# A nanobody against the helices and loops of a Rap1a domain protein

The surface this nanobody covers has three parts: a hydrophobic patch built largely from helices, a neighboring loop with exposed backbone, and a tail rich in proline and charged residues. It belongs to a Rap1a immunity protein domain-containing protein from Pseudomonadota.

Target sequence: MIRYFLPLAACLAGGNAHAYEARELLEDCRAAERFYAGEKTGGDTLAALRSGRCIAYVAGFADGYAVSDYLTEKIGVRLNAFCLPQDRELSRRLVRAVVIHVERVPPETTMSTANLVAGALAKAFPCPEPAPEKAASKESEKPPAKLERTR

Starting nanobody (VHH): QLQLVETGGGLVKPGGSLRLSCVVSGFSVFWYWTAWVRQAPGKELEWVSSIRQLLGKTYYEDSVKGRFTISTDNAKNTLYLQMSSLKPEDTAVYYCARLLLDIKKGTILIDHWGQGTQVTVSS

Modelled complex:
């Protein structure tokens, strides 16, 4: 009797939340930068929402990465994608890095928001690679000193 | 389950071109260092080129610089090696590999690689 009228419920039940889009993140992080610059947002619920969403996303991204990096370190390897400082202003610096990077990305990009944020953090917070800094600048085009096959 | 599958090898005359492809599943070619390595008959494994799109960095062995180009297609999660001006000494089995930093040894290691694709450059 009602079985033919549940295809809508199946769509809703099977529907996924849309990923946070890069343009949406950029607008939110611009609102967050205005907040950090001292712009008053009293009474502007949308500006507060946008600012809070950006900050929560980038901070959560950084924390998720830290957990993943810890887990890989326990098995003897390191991801080494970016190296976040111990800094009281880290949240502000994360937001700034995202705005700078995402503004420069072509609007037709097919990269996910998470990958764009990863790229932003990699540019803003580079890791020291295994060689000394002087060797890294010149010898970054050379093969690693040793190349080993595992398993 | 990680897989790297190389294709595009073959026989080519000196001066010719080939494009190798590596379809990757189980990890992101954007996030990780990936590389092409090769082994000629009777020789040790040789690093050819590596890329990490996350950092915007590429590296080339001196003997292939200017002739080979490494790239990725993030949408297809695929690594490429465009080879031009091929020479007989480029003859080898070419492997696609994921590179990691081994904390214990302080070196770069290959933790996964494919079965390889044969490239033969001869008259």
């Amino acid at each position: 009797m009602i079985r033919y009228f549940l295809p809508l419920a199946a769509c809703l039940a099977g529907g996924n939340a849309h990923a946070y889009e890069a343009r949406e993140l950029l607008e939110d992080c611009r609102a967050a930068e205005r907040f950090y610059a001292g712009e008053k947002t009293g009474g502007d619920t949308l500006a507060a929402l946008r600012s809070g969403r950006c900050i929560a996303y980038v901070a959560g991204f950084a924390d998720g990465y830290a957990v993943s990096d810890y887990l890989t370190e326990k098995i003897g390897v390191r991801l080494n994608a970016f190296c976040l400082p111990q800094d009281r202003e880290l949240s502000r610096r994360l937001v700034r890095a995202v705005v700078i990077h995402v503004e420069r990305v072509p609007p037709e990009t097919t990269m996910s928001t998470a990958n764009l944020v990863a790229g932003a953090l990699a540019k803003a917070f580079p890791c020291p690679e295994p060689a000394p800094e002087k060797a890294a600048s010149k010898e970054s085009e050379k093969p690693p000193a040793k190349l080993e096959r595992t398993r | 389950q990680l897989q790297l599958v190389e294709t595009g090898g073959g026989l080519v005359k000196p001066g010719g071109s080939l494009r190798l492809s590596c379809v990757v599943s189980g990890f992101s070619v954007f996030w990780y260092w990936t590389a092409w390595v090769r082994q000629a008959p009777g020789k040790e494994l040789e690093w050819v080129s590596s890329i990490r799109q996350l950092l915007g960095k590429t590296y080339y062995e001196d003997s292939v610089k200017g002739r080979f180009t490494i790239s990725t297609d993030n949408a297809k999660n695929t690594l490429y090696l465009q080879m031009s001006s091929l020479k007989p000494e480029d003859t080898a089995v070419y492997y696609c590999a994921r590179l990691l930093l081994d904390i214990k040894k302080g070196t770069i290691l290959i933790d996964h690689w494919g079965q390889g694709t044969q490239v033969t450059v001869s008259s």

Numbering runs sequentially along each chain, without an antibody scheme, and residues belong to the binder unless marked as the target's. However reasonable they seem, all the structures and binding effects here are computed, not measured.

In the starting design, W31 of CDR1 lies against target F61, Y65, A81, F82 and A118 and hydrogen-bonds to target N115. R52 of CDR2 bonds to the backbone of target L79 and N80, while L101 and I103 of CDR3 pair their backbones with target R78 and G76. Each variant is made from the running best and compared with it, beginning with this design.

## The hydrophobic patch and the adjacent loop

W31F/I103R/L109Y is predicted to be strongly deleterious. Beforehand, W31 fills the hydrophobic patch, I103 rests on target E73 and G76 to R78, and L109 of CDR3 touches target T150. The variant cannot be placed reliably, so its contacts are unknown. Phenylalanine is smaller than tryptophan and lacks its hydrogen-bond donor, a plausible cost, although the three substitutions cannot be separated.

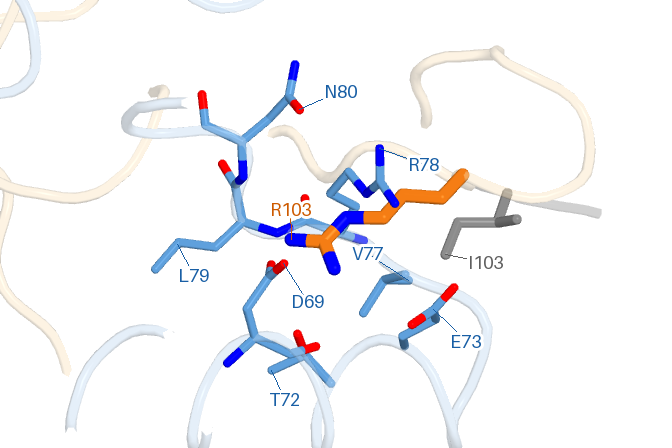
I103R laid onto the earlier pose, with the old side chain in gray, the new one in orange and target residues, including D69, E73 and R78, in blue. These views use one predicted model apiece and draw its polar contacts as dashes; some don't hold up in repeat predictions, and the text doesn't count them.

S50R/I103T outperforms the starting design in silico, and both substitutions are carried forward. T103 keeps the backbone pairing with target G76 and adds a hydrogen bond to that backbone, presumably through its hydroxyl. Position 50 in CDR2 has no stable contact before or after. The binder also shifts: framework W113 reaches target P144, while W47 and Y59 lose contacts along target E141 to P143. The added bond may help, but so may the repositioning.

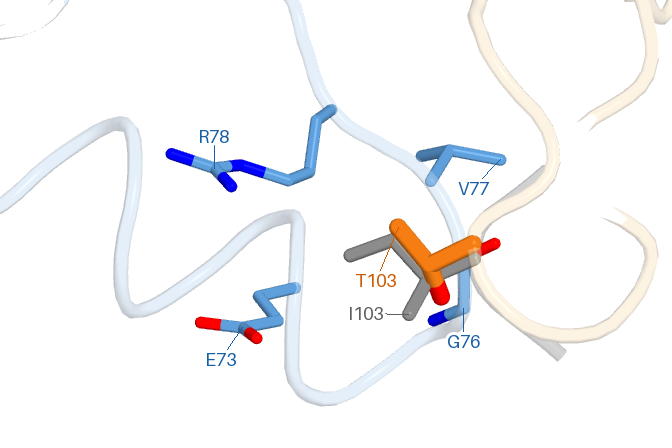
I103T beside target E73, G76, V77 and R78, with the old binder laid onto the new pose.

With R50N/G106L, computed binding goes down sharply. R50 has no lasting contact and G106 in CDR3 only grazes target P130, so the old contacts do not explain the drop, and no dependable new pose emerges. Glycine may allow a loop conformation that leucine cannot adopt.

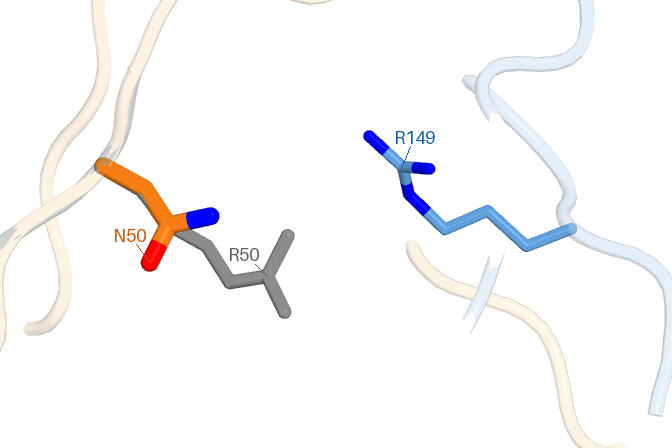
R50N laid onto the earlier pose, near target R149.

W31Y/R52A underperforms by a wide margin in silico and leaves the binding mode uncertain. Tyrosine offers less ring surface to target F61, Y65 and F82 and holds its donor in a different place. Alanine has no side-chain group to bond with the backbone of target L79 and N80. Either loss could be responsible.

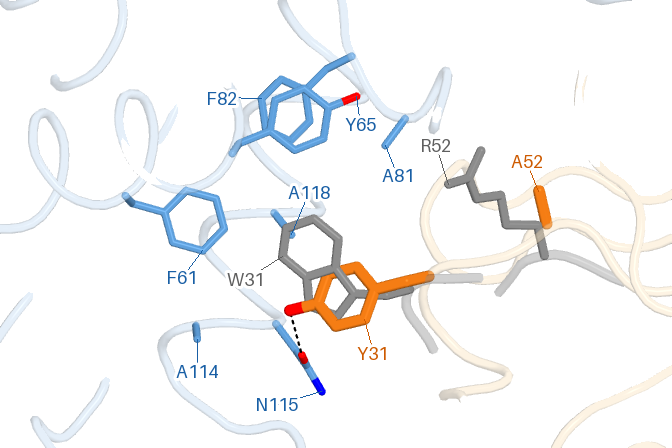
W31Y/R52A with target F61, Y65, A81, F82 and N115.

For W31Q/R52K, the predicted effect is strongly deleterious, and the complex is too uncertain to interpret. Glutamine can donate a hydrogen bond but has no aromatic face for the patch. Lysine keeps the charge of R52 without the flat guanidinium group that can span neighboring carbonyls. Preserving polarity and charge alone appears insufficient.

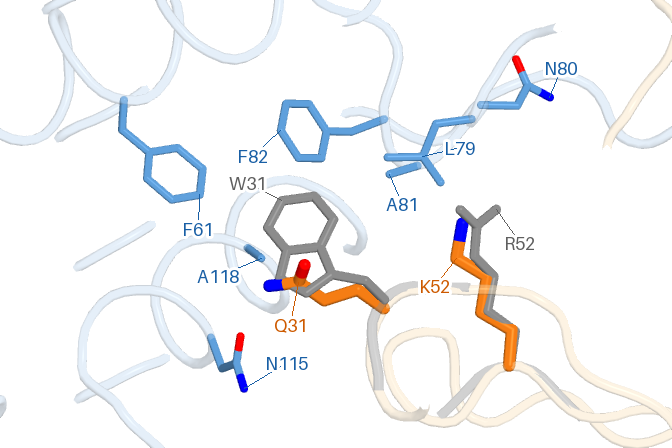
W31Q/R52K laid onto the earlier pose, among target F61, L79, N80, F82 and N115.

R52E/T103E sends computed binding far down. Both original side chains hydrogen-bond to the target loop's backbone, R52 at target L79 and N80, and T103 at target G76. Glutamate cannot donate such bonds, and at position 103 it would sit near acidic target D69 and E73. This remains an inference, since the variant has no trustworthy pose.

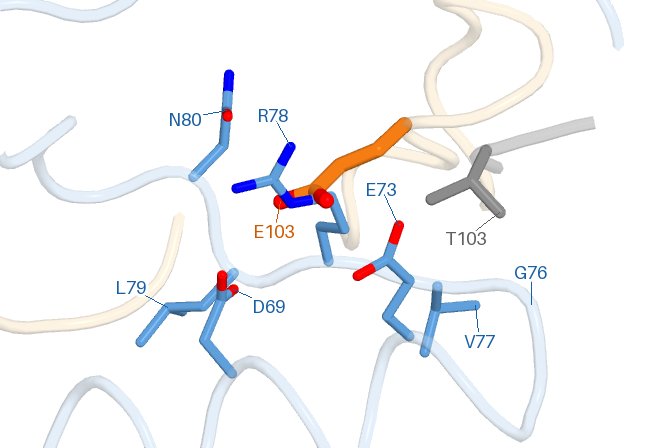
T103E laid onto the earlier pose, near target D69, E73 and G76 to N80.

## CDR2, CDR3 and the charged rim of the patch

G56E/T103R is predicted to be beneficial and becomes the running best, with R50 retained. In CDR2, G56 has no steady partner, whereas E56 forms a salt bridge with target K123. R103 keeps the backbone pairing with target G76, forms a salt bridge with target D69 and bonds to the backbone of target D69 and V77. As the binder moves, L101 settles against target R78 and Y32 leaves target L79. Charge complementarity at either site may account for the gain.

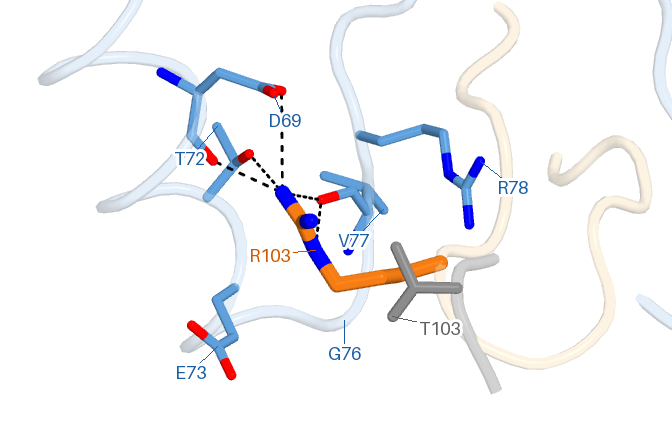
T103R with target D69, E73, G76, V77 and R78.

R52H/D111A greatly underperforms the running best in silico, with no reliable placement. D111 in CDR3 has no persistent contact, which makes R52H the likelier cause, though it is not isolated. Histidine is shorter than arginine and mostly uncharged, and may not reach the backbone of target L79 and N80.

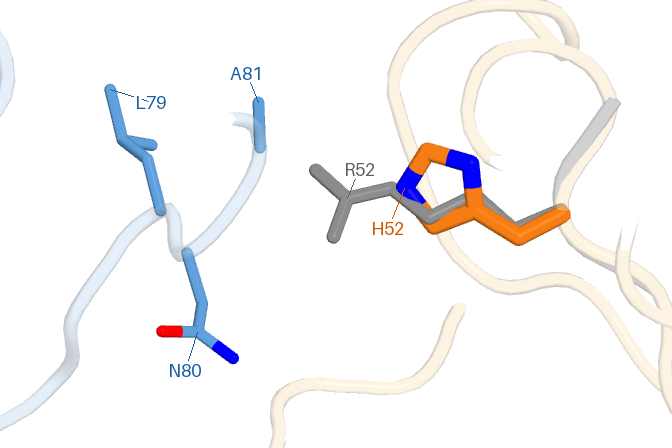
R52H laid onto the earlier pose, beside target L79, N80 and A81.

After W31Q/H112Q, computed binding goes down steeply and the pose is unresolved. H112 in CDR3 does not consistently touch the target, while W31 sits among the target's aromatic residues. Losing the indole's broad nonpolar surface is the simplest reading.

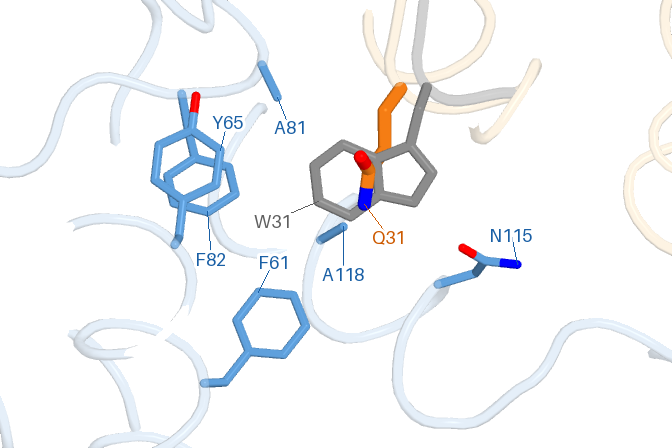
W31Q facing target F61, Y65, A81, F82, N115 and A118.

F30S/W31Y/D102N is predicted to be highly deleterious. In the running best, F30 covers target M111 and N115 alongside W31, and D102 in CDR3 merely brushes target G76. No credible new contacts can be read, but shrinking two adjacent aromatic residues probably strips CDR1 of much of its hydrophobic packing.

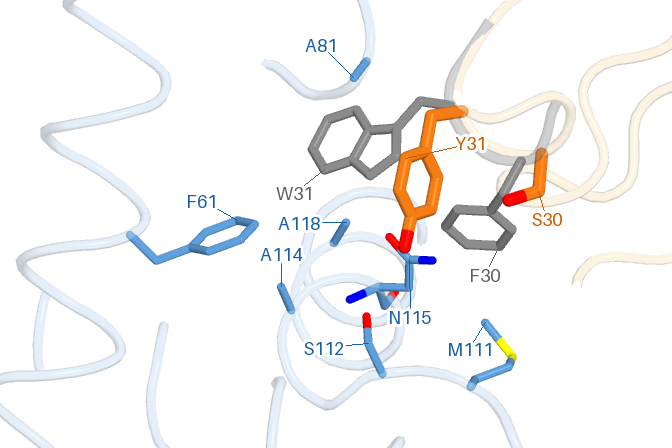
F30S/W31Y laid onto the earlier pose, with target F61, M111, N115 and A118.

W31Q/T107Q underperforms severely in silico and yields no well-defined complex. T107 in CDR3 leans on target E133, so its replacement could contribute. However, W31Q has now fared equally poorly with three different partners, which points toward the shared loss of tryptophan.

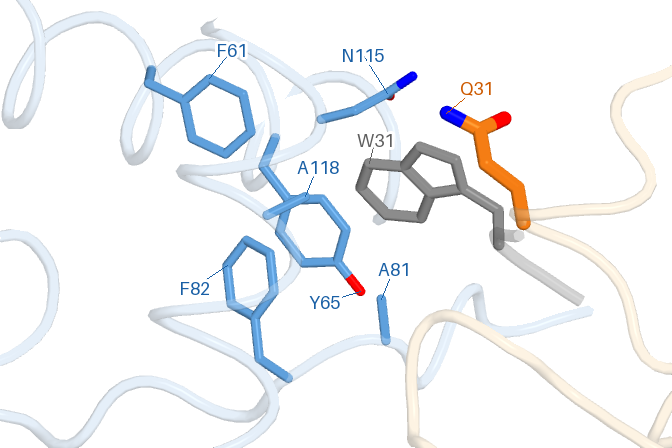
W31Q with target F61, Y65, F82 and N115.

E56D/K57R/D102L is predicted to be neutral, and the running best stays. The shorter D56 only skims target K123, and R57 loses the salt bridge that K57 makes with target E129. L102 extends a faint contact with target G76 to target V77 and R78, while L101 loses its packing on target R78 as the pose moves. The CDR2 salt bridges may be worth little, as is common for exposed ones, or other changes may offset their loss.

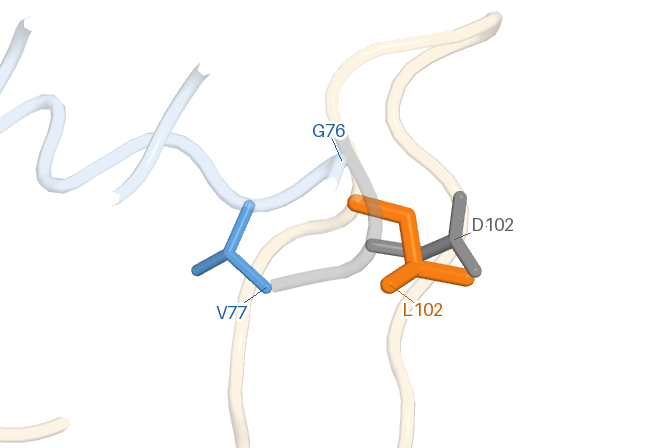
D102L next to target G76 and V77.

With K105R/D111Q, computed binding goes down a long way. Neither CDR3 position holds a steady contact beforehand, and afterward Q111 just reaches target T150. The visible damage lies elsewhere: the binder shifts, and R103 loses its salt bridge with target D69 and its contacts with target V77. Removing the charge at position 111 or enlarging the side chains may reshape CDR3, but the contacts do not fully explain so large a drop.

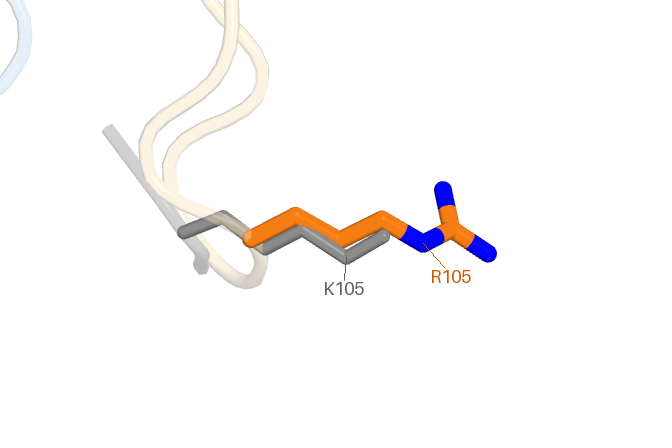
K105R with the old binder laid onto the new pose and no target residue near enough to draw.

## The proline-rich tail and the flanks of the patch

R103I/L109D/D111S outperforms the running best in silico and replaces it, keeping R50 and E56. I103 gives up arginine's side-chain bonds but retains the packing on target E73 and G76 to R78, along with the backbone pairing. The salt bridge to target D69 therefore seems dispensable. S111, like D111, has no regular partner.

Where L109 lightly touches target V77, D109 lies against target E133, a meeting of like charges that should be unfavorable. These local contacts do not explain the gain. It may come from the altered pose, in which Y32 returns to target L79 and both W47 and R50 meet target P132.

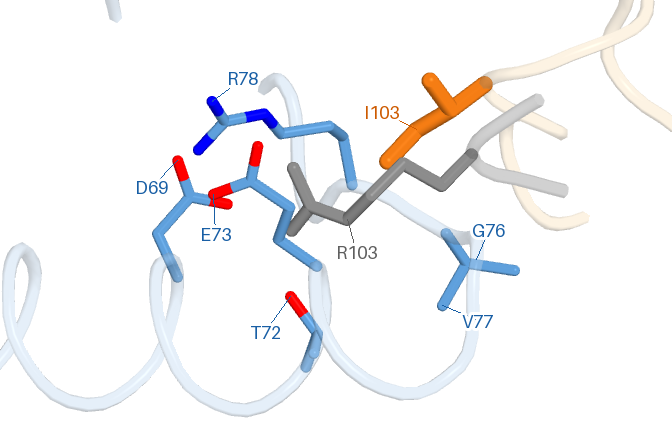
R103I with target D69, E73, G76, V77 and R78.

F30R/Y32F/Y59W has a large deleterious effect in the prediction, and no convincing pose remains. R30 brings charge to where F30 covers target M111 and N115. F32 removes the hydroxyl from the ring beside target L79, and W59 replaces a CDR2 tyrosine that hydrogen-bonds to target E129 with a bulkier ring. Any of these could matter.

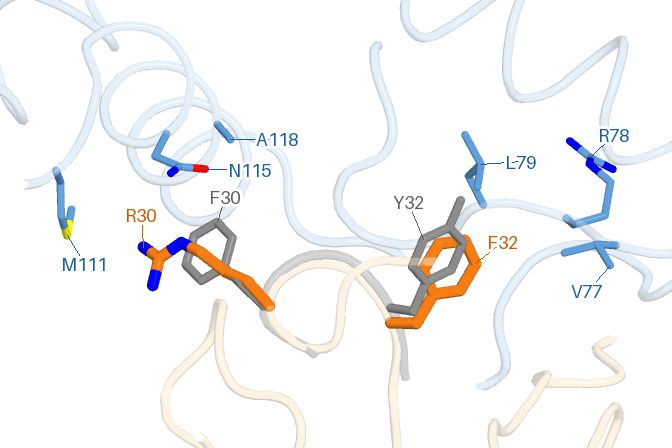
F30R/Y32F with target V77, R78, L79, M111 and N115.

L54R/I108Y drives computed binding far down, leaving the binder's position in doubt. L54 of CDR2 sits on target A81, A118 and A122, a nonpolar surface that offers little to a charged arginine. I108 of CDR3 fits along target P130 to P132 and pairs backbones with target A131, an arrangement that tyrosine could crowd.

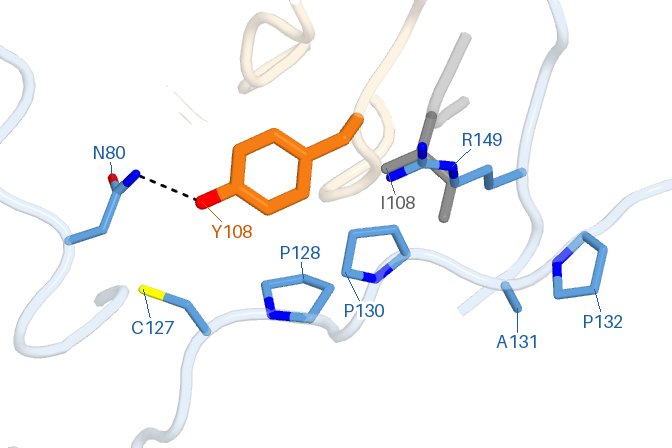
I108Y with target N80, P128, P130, A131 and P132.

Y32W/I108M/I110E underperforms in silico and is not kept. W32 still touches target L79, but M108 loses isoleucine's hold on target P130 to P132, and E110 loses the contact that I110 makes with target K138. In the shifted pose L55 gains target A81, while W47 leaves target P132 and both K57 and Y59 stop packing against target E129. A looser grip on the tail is the likely cost.

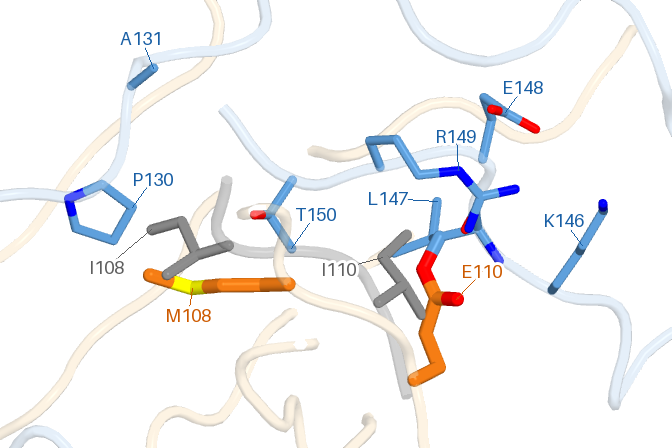
I108M/I110E with target P130, A131 and K146 to T150.

## What this surface asks of a binder

The overall best design carries S50R/G56E/L109D/D111S, with position 103 back at isoleucine, and it far outperforms the starting design in silico.

Its sequence: QLQLVETGGGLVKPGGSLRLSCVVSGFSVFWYWTAWVRQAPGKELEWVSRIRQLLEKTYYEDSVKGRFTISTDNAKNTLYLQMSSLKPEDTAVYYCARLLLDIKKGTIDISHWGQGTQVTVSS

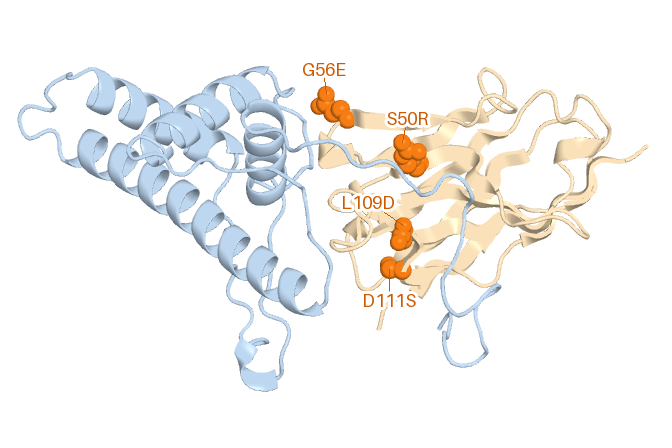
The whole final complex, with the target in pale blue, the binder in pale orange and side chains that differ from the start as orange spheres.

The predictions favor large hydrophobic side chains on the helical patch: tryptophan at binder position 31, flanked by F30 and L54. Along the target loop they favor backbone recognition, through arginine at 52 and the main chains of residues 101 and 103. Every variant replacing W31 or R52 is predicted to bind far worse, although each also carries another substitution. Position 103 is more permissive, with isoleucine, threonine and arginine each appearing in a running best that pairs with target G76.

At the rim, E56 and K57 complement target K123 and E129, though these salt bridges appear optional. On the tail, the favored arrangement puts branched I108 and aromatic W47 against target P132, and Y59 against target E129. Tail contacts change between poses and deserve less trust.

The predictions argue against shrinking the CDR1 aromatics, putting charge on the hydrophobic patch and removing donors that face the loop backbone. They also suggest caution with CDR3 residues such as G106, which may shape the interface while hardly touching the target.